# Minibinder variants against a STAS/SEC14 domain-containing protein

The target is a STAS/SEC14 domain-containing protein from Flavobacteriia bacterium.

Target sequence: MIKEVKSLHTNTLVYELEEFISQYELDIIDKGIETVLKDFDTVNLMLYINVEGENLASFIKAFQLGIKYWDKINKIAYIGDKKKWKTLIAIDNIFTKFKEKYFDIDEIAKAWDWINN

Starting binder sequence: SEEIEMLELIIESFGGMIIVVQDAIAEKEASPENHRRRIREFKRLARRLQRAHAATVRELRAAQ

Backbone model:
Amino acid sequence: MIKEVKSLHTNTLVYELEEFISQYELDIIDKGIETVLKDFDTVNLMLYINVEGENLASFIKAFQLGIKYWDKINKIAYIGDKKKWKTLIAIDNIFTKFKEKYFDIDEIAKAWDWINN
Amino acid sequence: SEEIEMLELIIESFGGMIIVVQDAIAEKEASPENHRRRIREFKRLARRLQRAHAATVRELRAAQ
């Protein structure tokens, strides 16, 4: 399930990703990005990751969004349990375009500091 | 084993990402004058994904 969370800044979208994510729910993020881009040149993303299973279709759709918005996404902050992320970090190291940073659940203030600086 | 299952998922993920990037290249090559830099960037990305895919396949074979 993807749920939008209230953001501290109008150019930054905040989503919670919980349990299992369908590829169709990723259209929520696509629509959110389009809305921010009406008023801003770029968008930041803050993603709370608490998914329980791997879903290849949803991962590929998320990657497609990255390709679609290649020049429009500025920073992505991932917030979750860092111990679970070694596999995703291995895949993500191939991407050098986006400014991405990973934060533990108790580091949310650091994530906002990084997004805005 | 869990390692083998992880490597298989990573391989499938790279395969899907390669297709996404190749489709994006093909779309932009239909109007190349407006997308020359992006086509170069995506071709480089596709090569990196292809190398990572091949390396992960070798890793899986070594792990049995």

All structures and effects described here are computed, and none has been confirmed by experiment.

## V21F+F42L+L49V

With V21F+F42L+L49V, the modelled interaction gets much weaker than that of the starting binder, which remains the baseline. Originally, V21 on the binder's first helix rests against target F63, while on its second helix F42 meets target I67 and W70, and L49 meets target I94. The variant has no reliable predicted placement, so its contacts cannot be read. Enlarging one hydrophobic side chain while shrinking two others may spoil the fit, but no single replacement can be blamed.

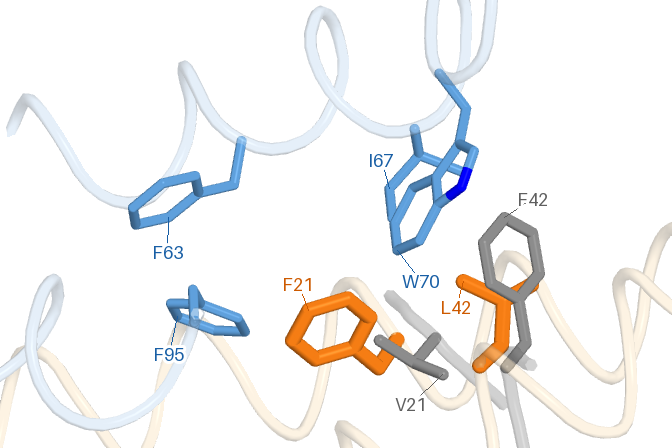
V21F and F42L near target F63, I67, W70 and F95, with old side chains in gray, new ones in orange and target residues in blue. Dashes in these pictures mark polar contacts in a single prediction; the text goes by what most predictions agree on, which may be fewer bonds.

## I10M

I10M is expected to enhance affinity, and it becomes part of the baseline. On the first helix, I10 lies against target T87 and I91, whereas methionine keeps only I91, so the contacts alone do not explain the gain. Possibly the flexible, unbranched side chain settles more easily against the target, or suits the binder's helix better than beta-branched isoleucine.

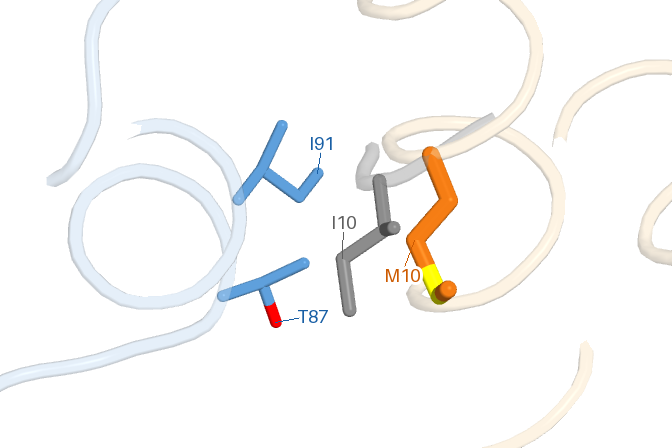
I10M beside target T87 and I91.

## L9V+E12M+F42M

The combination L9V+E12M+F42M weakens the modelled interaction and is dropped. In the baseline, binder L9 reaches target L56, T87 and L88, but the shorter valine only grazes target E54 and T87. Methionine at position 12 keeps the glutamate's contact with target L56, while methionine at 42 hardly reaches target I67 and W70. Thinner packing on both helices is a plausible cause, although the three effects cannot be separated.

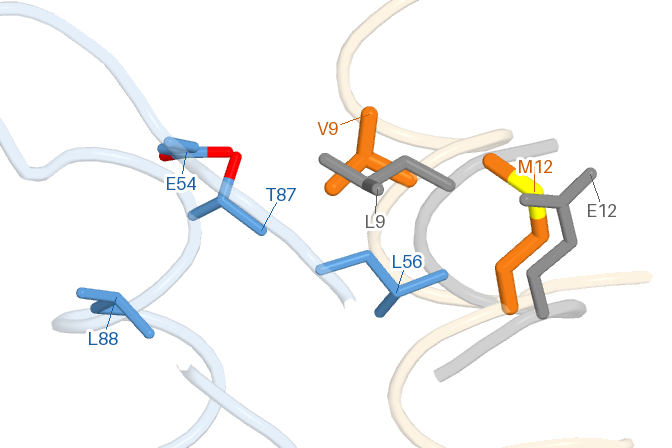
L9V and E12M with target E54, L56, T87 and L88.

## M17F+V20L+E41S

M17F+V20L+E41S is expected to reduce affinity sharply, so the baseline stands. Binder M17 sits among target F59, F63, I91 and F95; phenylalanine keeps F63 and F95 but trades the others for I60 and I67. Leucine at binder position 20 retains target Q64 and I67 and loses F63. On the second helix, serine gives up the hydrogen bond that E41 makes to target W70.

The whole binder also shifts, separating its M10 from target I91 and its E12 from target L56. Two bulkier side chains on the first helix may be pushing it out of place.

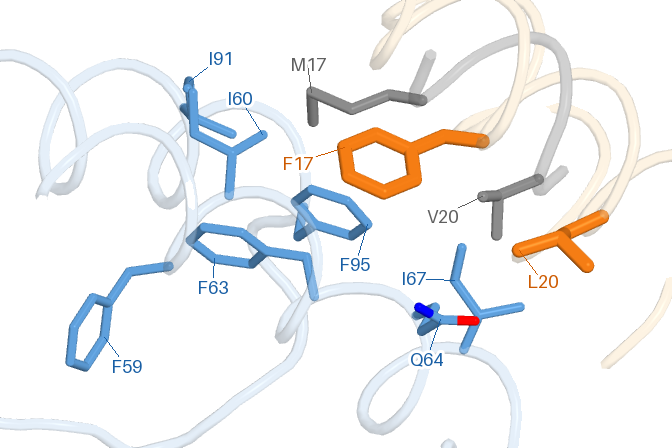
M17F and V20L among target F59, I60, F63, Q64, I67, I91 and F95.

## F42W

F42W leaves predicted affinity about the same and is not kept. Tryptophan covers target I67 and W70 just as phenylalanine does. Elsewhere, binder E41 gains a salt bridge to target K97, but binder R37 comes close to that same positive charge, and the first helix loses some hydrophobic contacts. The site appears to accept a larger ring without rewarding it.

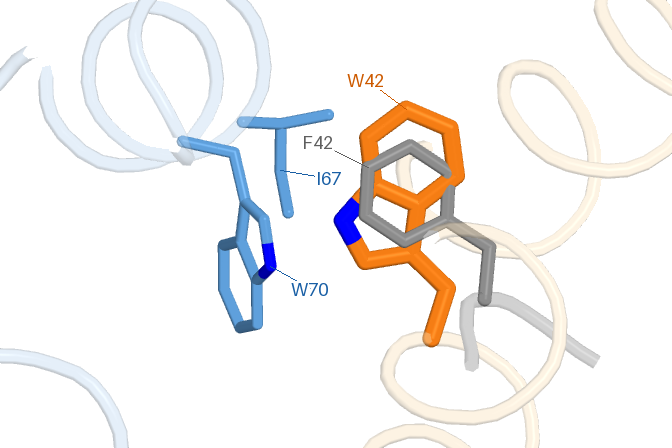
F42W next to target I67 and W70.

## L45N

After L45N, the modelled interaction gets weaker, and leucine stays. On the second helix, L45 spans target W70 and F95, while asparagine touches only F95. Binder F14 and R48 also lose contact with target F95. A small polar amide is probably a poor partner for these aromatic rings, since it covers less of them and is costly to remove from water.

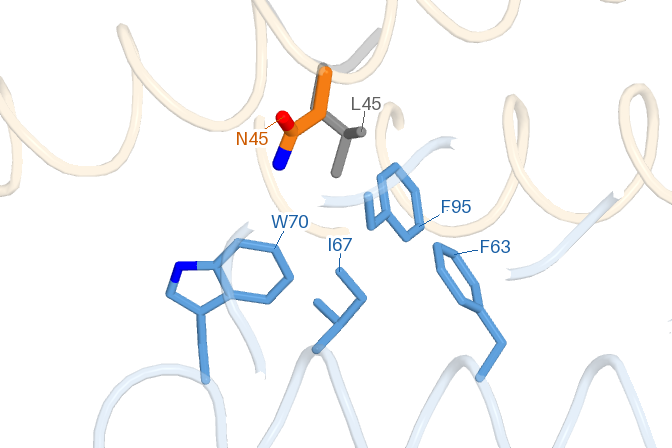
L45N with target F63, I67, W70 and F95.

## F42L

On its own, F42L makes little difference to expected affinity, and the baseline keeps phenylalanine. Leucine holds on to target I67 but no longer reaches W70, so an aromatic ring seems dispensable here. This suggests that the large predicted loss with V21F+F42L+L49V involves the other two replacements or the combination, although that variant lacked I10M.

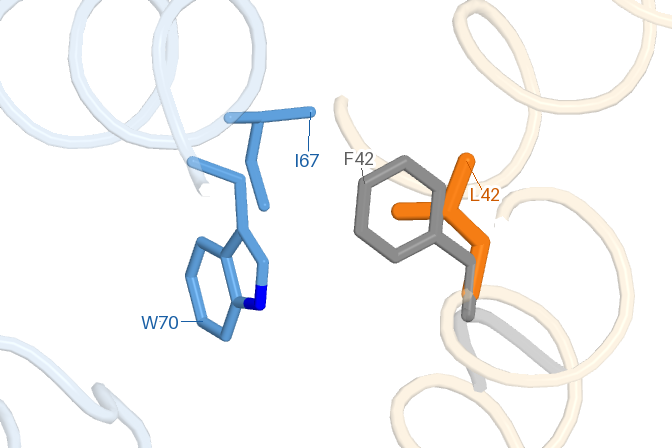
F42L next to target I67 and W70.

## M6S+S13Y+M17F

M6S+S13Y+M17F lowers predicted affinity and is set aside. Binder position 6 only brushes target T87 as either methionine or serine. Tyrosine at 13 turns the serine's faint contacts into packing against target L56, F59, T87 and I91, plus a hydrogen bond to target E54. Phenylalanine at 17 keeps the methionine's partners and adds target I60.

Meanwhile, binder L9, M10 and F14 lose target L88, I91 and F95, respectively. The new rings may gain their contacts at their neighbours' expense. M17F has now appeared in two variants with weaker modelled interactions, though never alone.

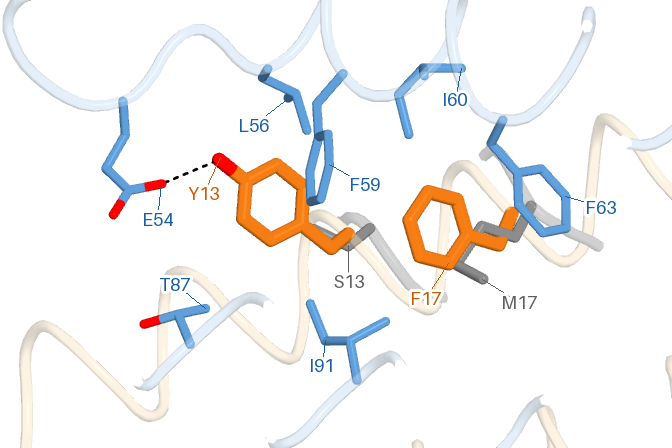
M17F and S13Y with target E54, L56, F59, I60, F63, T87 and I91.

## E12V

E12V is expected to reduce affinity, so glutamate is retained. Both side chains touch target L56, and the only contact lost is between binder L9 and target L88. That offers little explanation. Valine's low helix propensity may unsettle this stretch of the first helix, or the glutamate's charge may help in a way the contacts do not show.

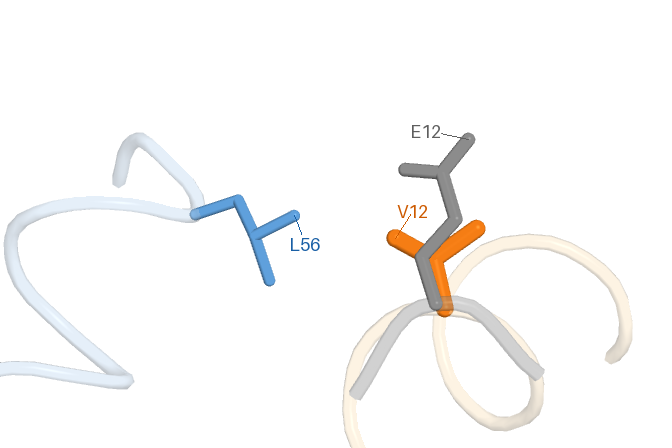
E12V beside target L56.

## F14K+V20A+R48K

The modelled interaction weakens with F14K+V20A+R48K, and none of these is carried forward. Binder F14 lies on target I91 and F95, but lysine finds no lasting partner. Alanine at 20 keeps target F63 and falls short of Q64 and I67. Binder R48 forms a hydrogen bond to the backbone of target I94 and leans on F95, and lysine does neither despite having the same charge. Arginine's longer reach and flat guanidinium group may matter, but any of the three losses could contribute.

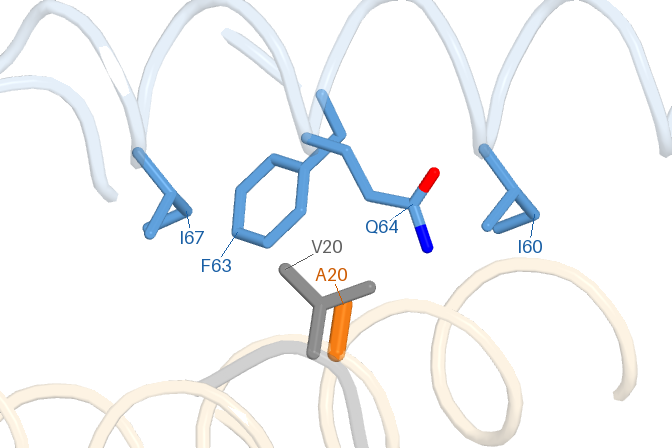
V20A facing target I60, F63, Q64 and I67.

## M17K

With M17K, the modelled interaction gets stronger, and this variant becomes the baseline. Methionine here touches only hydrophobic target residues: F59, F63, I91 and F95. Lysine keeps F59 and F63, gives up the other two, and forms a salt bridge with target D92. Binder M6 also settles against target K84, T87 and L88.

Lysine probably suits this spot because its hydrocarbon stem can lie along the aromatic rings while its tip pairs with the aspartate, which neither methionine nor phenylalanine can do. A site that looks hydrophobic is worth checking for a charge within reach.

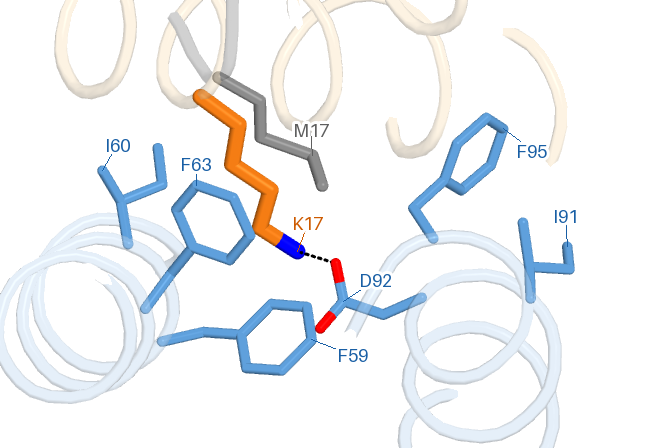
M17K among target F59, I60, F63, I91, D92 and F95.

## A63L

Predicted affinity is essentially unchanged by A63L, which is not adopted. This binder position lies at the end of the second helix, where neither alanine nor leucine makes a persistent contact with the target. The added hydrophobic surface apparently has nothing to bind.

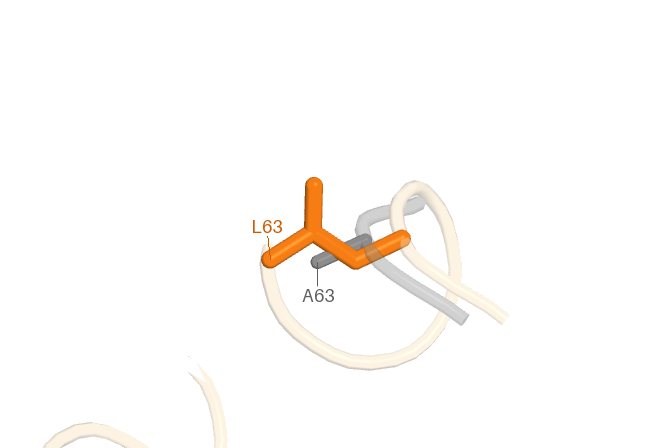
A63L, with no target residue close enough to be drawn.

## A55E

A55E also leaves the modelled interaction about where it was, and the baseline keeps alanine. Neither side chain engages the target from this part of the second helix, so the new charge has no partner there. Binder M6 loses target L88 without evident cost.

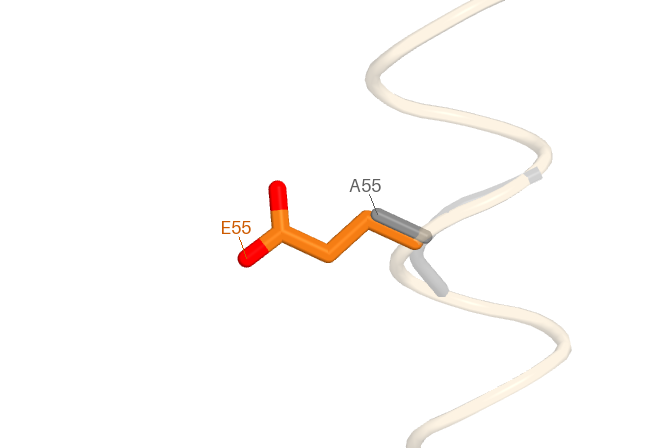
A55E, with no target residue near enough to be shown.

## F14L

F14L has no clear effect on expected affinity and is not retained. Binder F14 rests on target I91 and F95, whereas leucine only skims F95. The ring's contacts therefore seem to contribute little in this baseline. That does not establish that a charged residue is tolerated, since F14K appears only in combination.

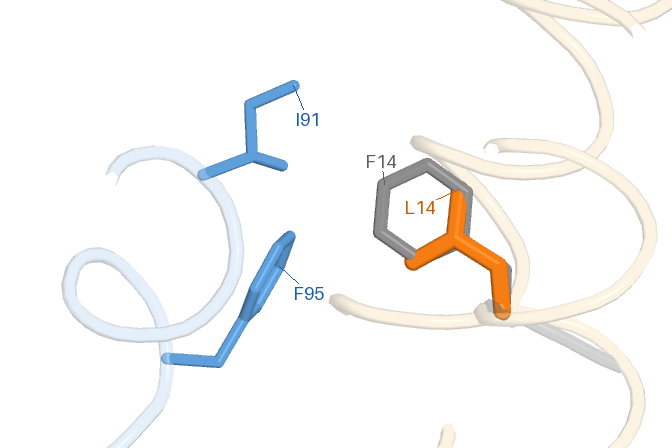
F14L near target I91 and F95.

## M6Y+R38H+A52W

Together, M6Y+R38H+A52W are expected to enhance affinity, and all three enter the baseline. Binder M6 touches target K84, T87 and L88; tyrosine keeps T87 and forms a hydrogen bond to the L88 backbone. Binder R38 lies against target W70 and makes a salt bridge with D71. Histidine has only a hydrogen bond to D71, but neighbouring binder R37 takes over the salt bridge. Tryptophan at 52 covers target I94 as well as the F95 that alanine touches.

Binder L9 also gains target W85 and binder S13 gains target L88, while a few contacts disappear, including that of binder M10 with target I91. Large rings toward the ends of the interface may extend it without crowding its middle, but the credit belongs to the set.

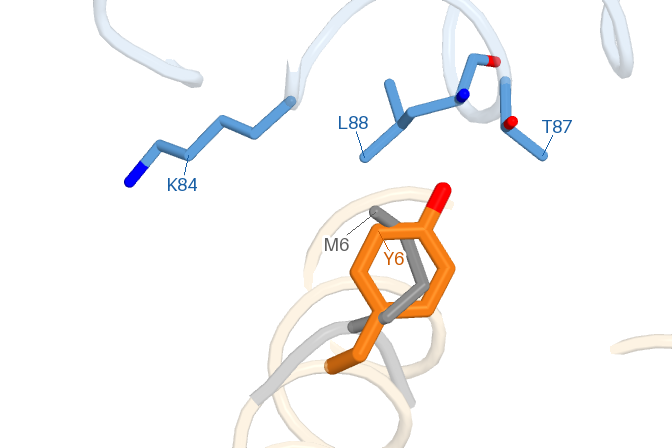
M6Y with target K84, T87 and L88.

## L9I+F42V+R48F

L9I+F42V+R48F makes the modelled interaction far weaker and is discarded. Binder L9 fits against target L56, W85 and L88, yet isoleucine holds none of them. Valine at 42 keeps target W70 but loses I67. Phenylalanine at 48 cannot form the arginine's hydrogen bond to the target I94 backbone, and it loses F95 too. The binder moves, and its Y6 also loses the hydrogen bond to target L88. Disturbing both helices at once probably accounts for the size of the drop.

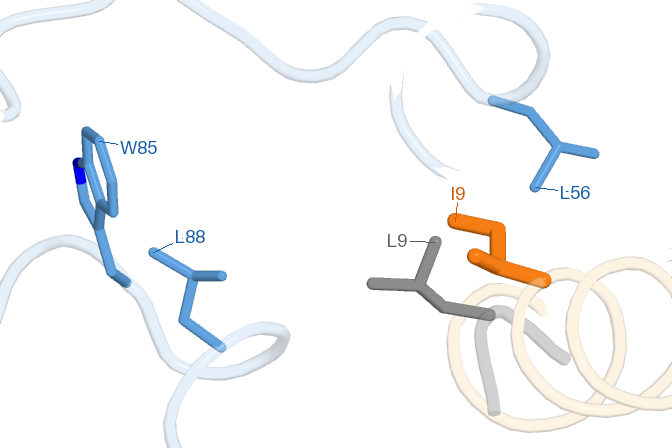
L9I with target L56, W85 and L88.

## The best design

The best design carries M6Y+I10M+M17K+R38H+A52W. Its predicted affinity is far higher than the starting binder's, and its interface is modelled with confidence.

Final binder sequence: SEEIEYLELMIESFGGKIIVVQDAIAEKEASPENHRRHIREFKRLARRLQRWHAATVRELRAAQ

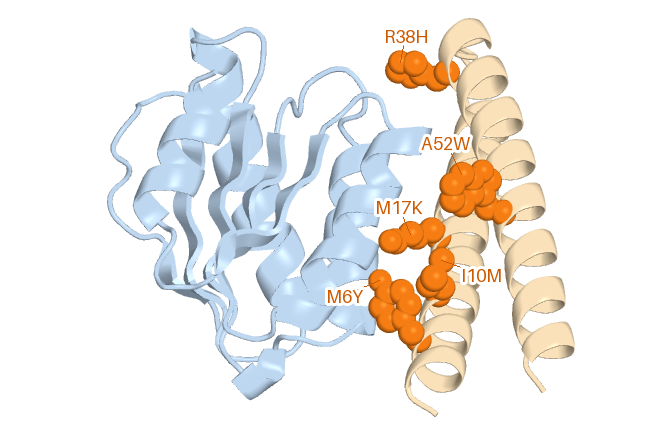
The final complex, with the target in pale blue, the binder in pale orange and the side chains that differ from the start as orange spheres.

## What this target wants

The predictions favor two helices that cover a mostly hydrophobic surface and satisfy its polar groups. On the binder's first helix, single replacements support lysine at 17, which pairs with target D92, along with methionine at 10 and glutamate over valine at 12. On the second, they support leucine over asparagine at 45, between target W70 and F95. Position 42 accepts phenylalanine, tryptophan or leucine against target I67, and position 14 accepts phenylalanine or leucine.

Evidence from combinations is less specific. It favors keeping binder L9 against target L56, W85 and L88, the valines at 20 and 21 against target F63 and I67, and L49 near target F95. It also favors side-chain hydrogen bonds from binder R48 and Y6 to the target backbone, and from binder E41 to target W70. Binder H38 and R37 serve target D71, and binder W52 covers target I94 and F95.

The predictions argue against adding bulk along the middle of the first helix, putting beta-branched residues at 9 or 12, and placing a small polar residue at 45. The replacements tried at binder positions 55 and 63, away from the target, offer no expected gain.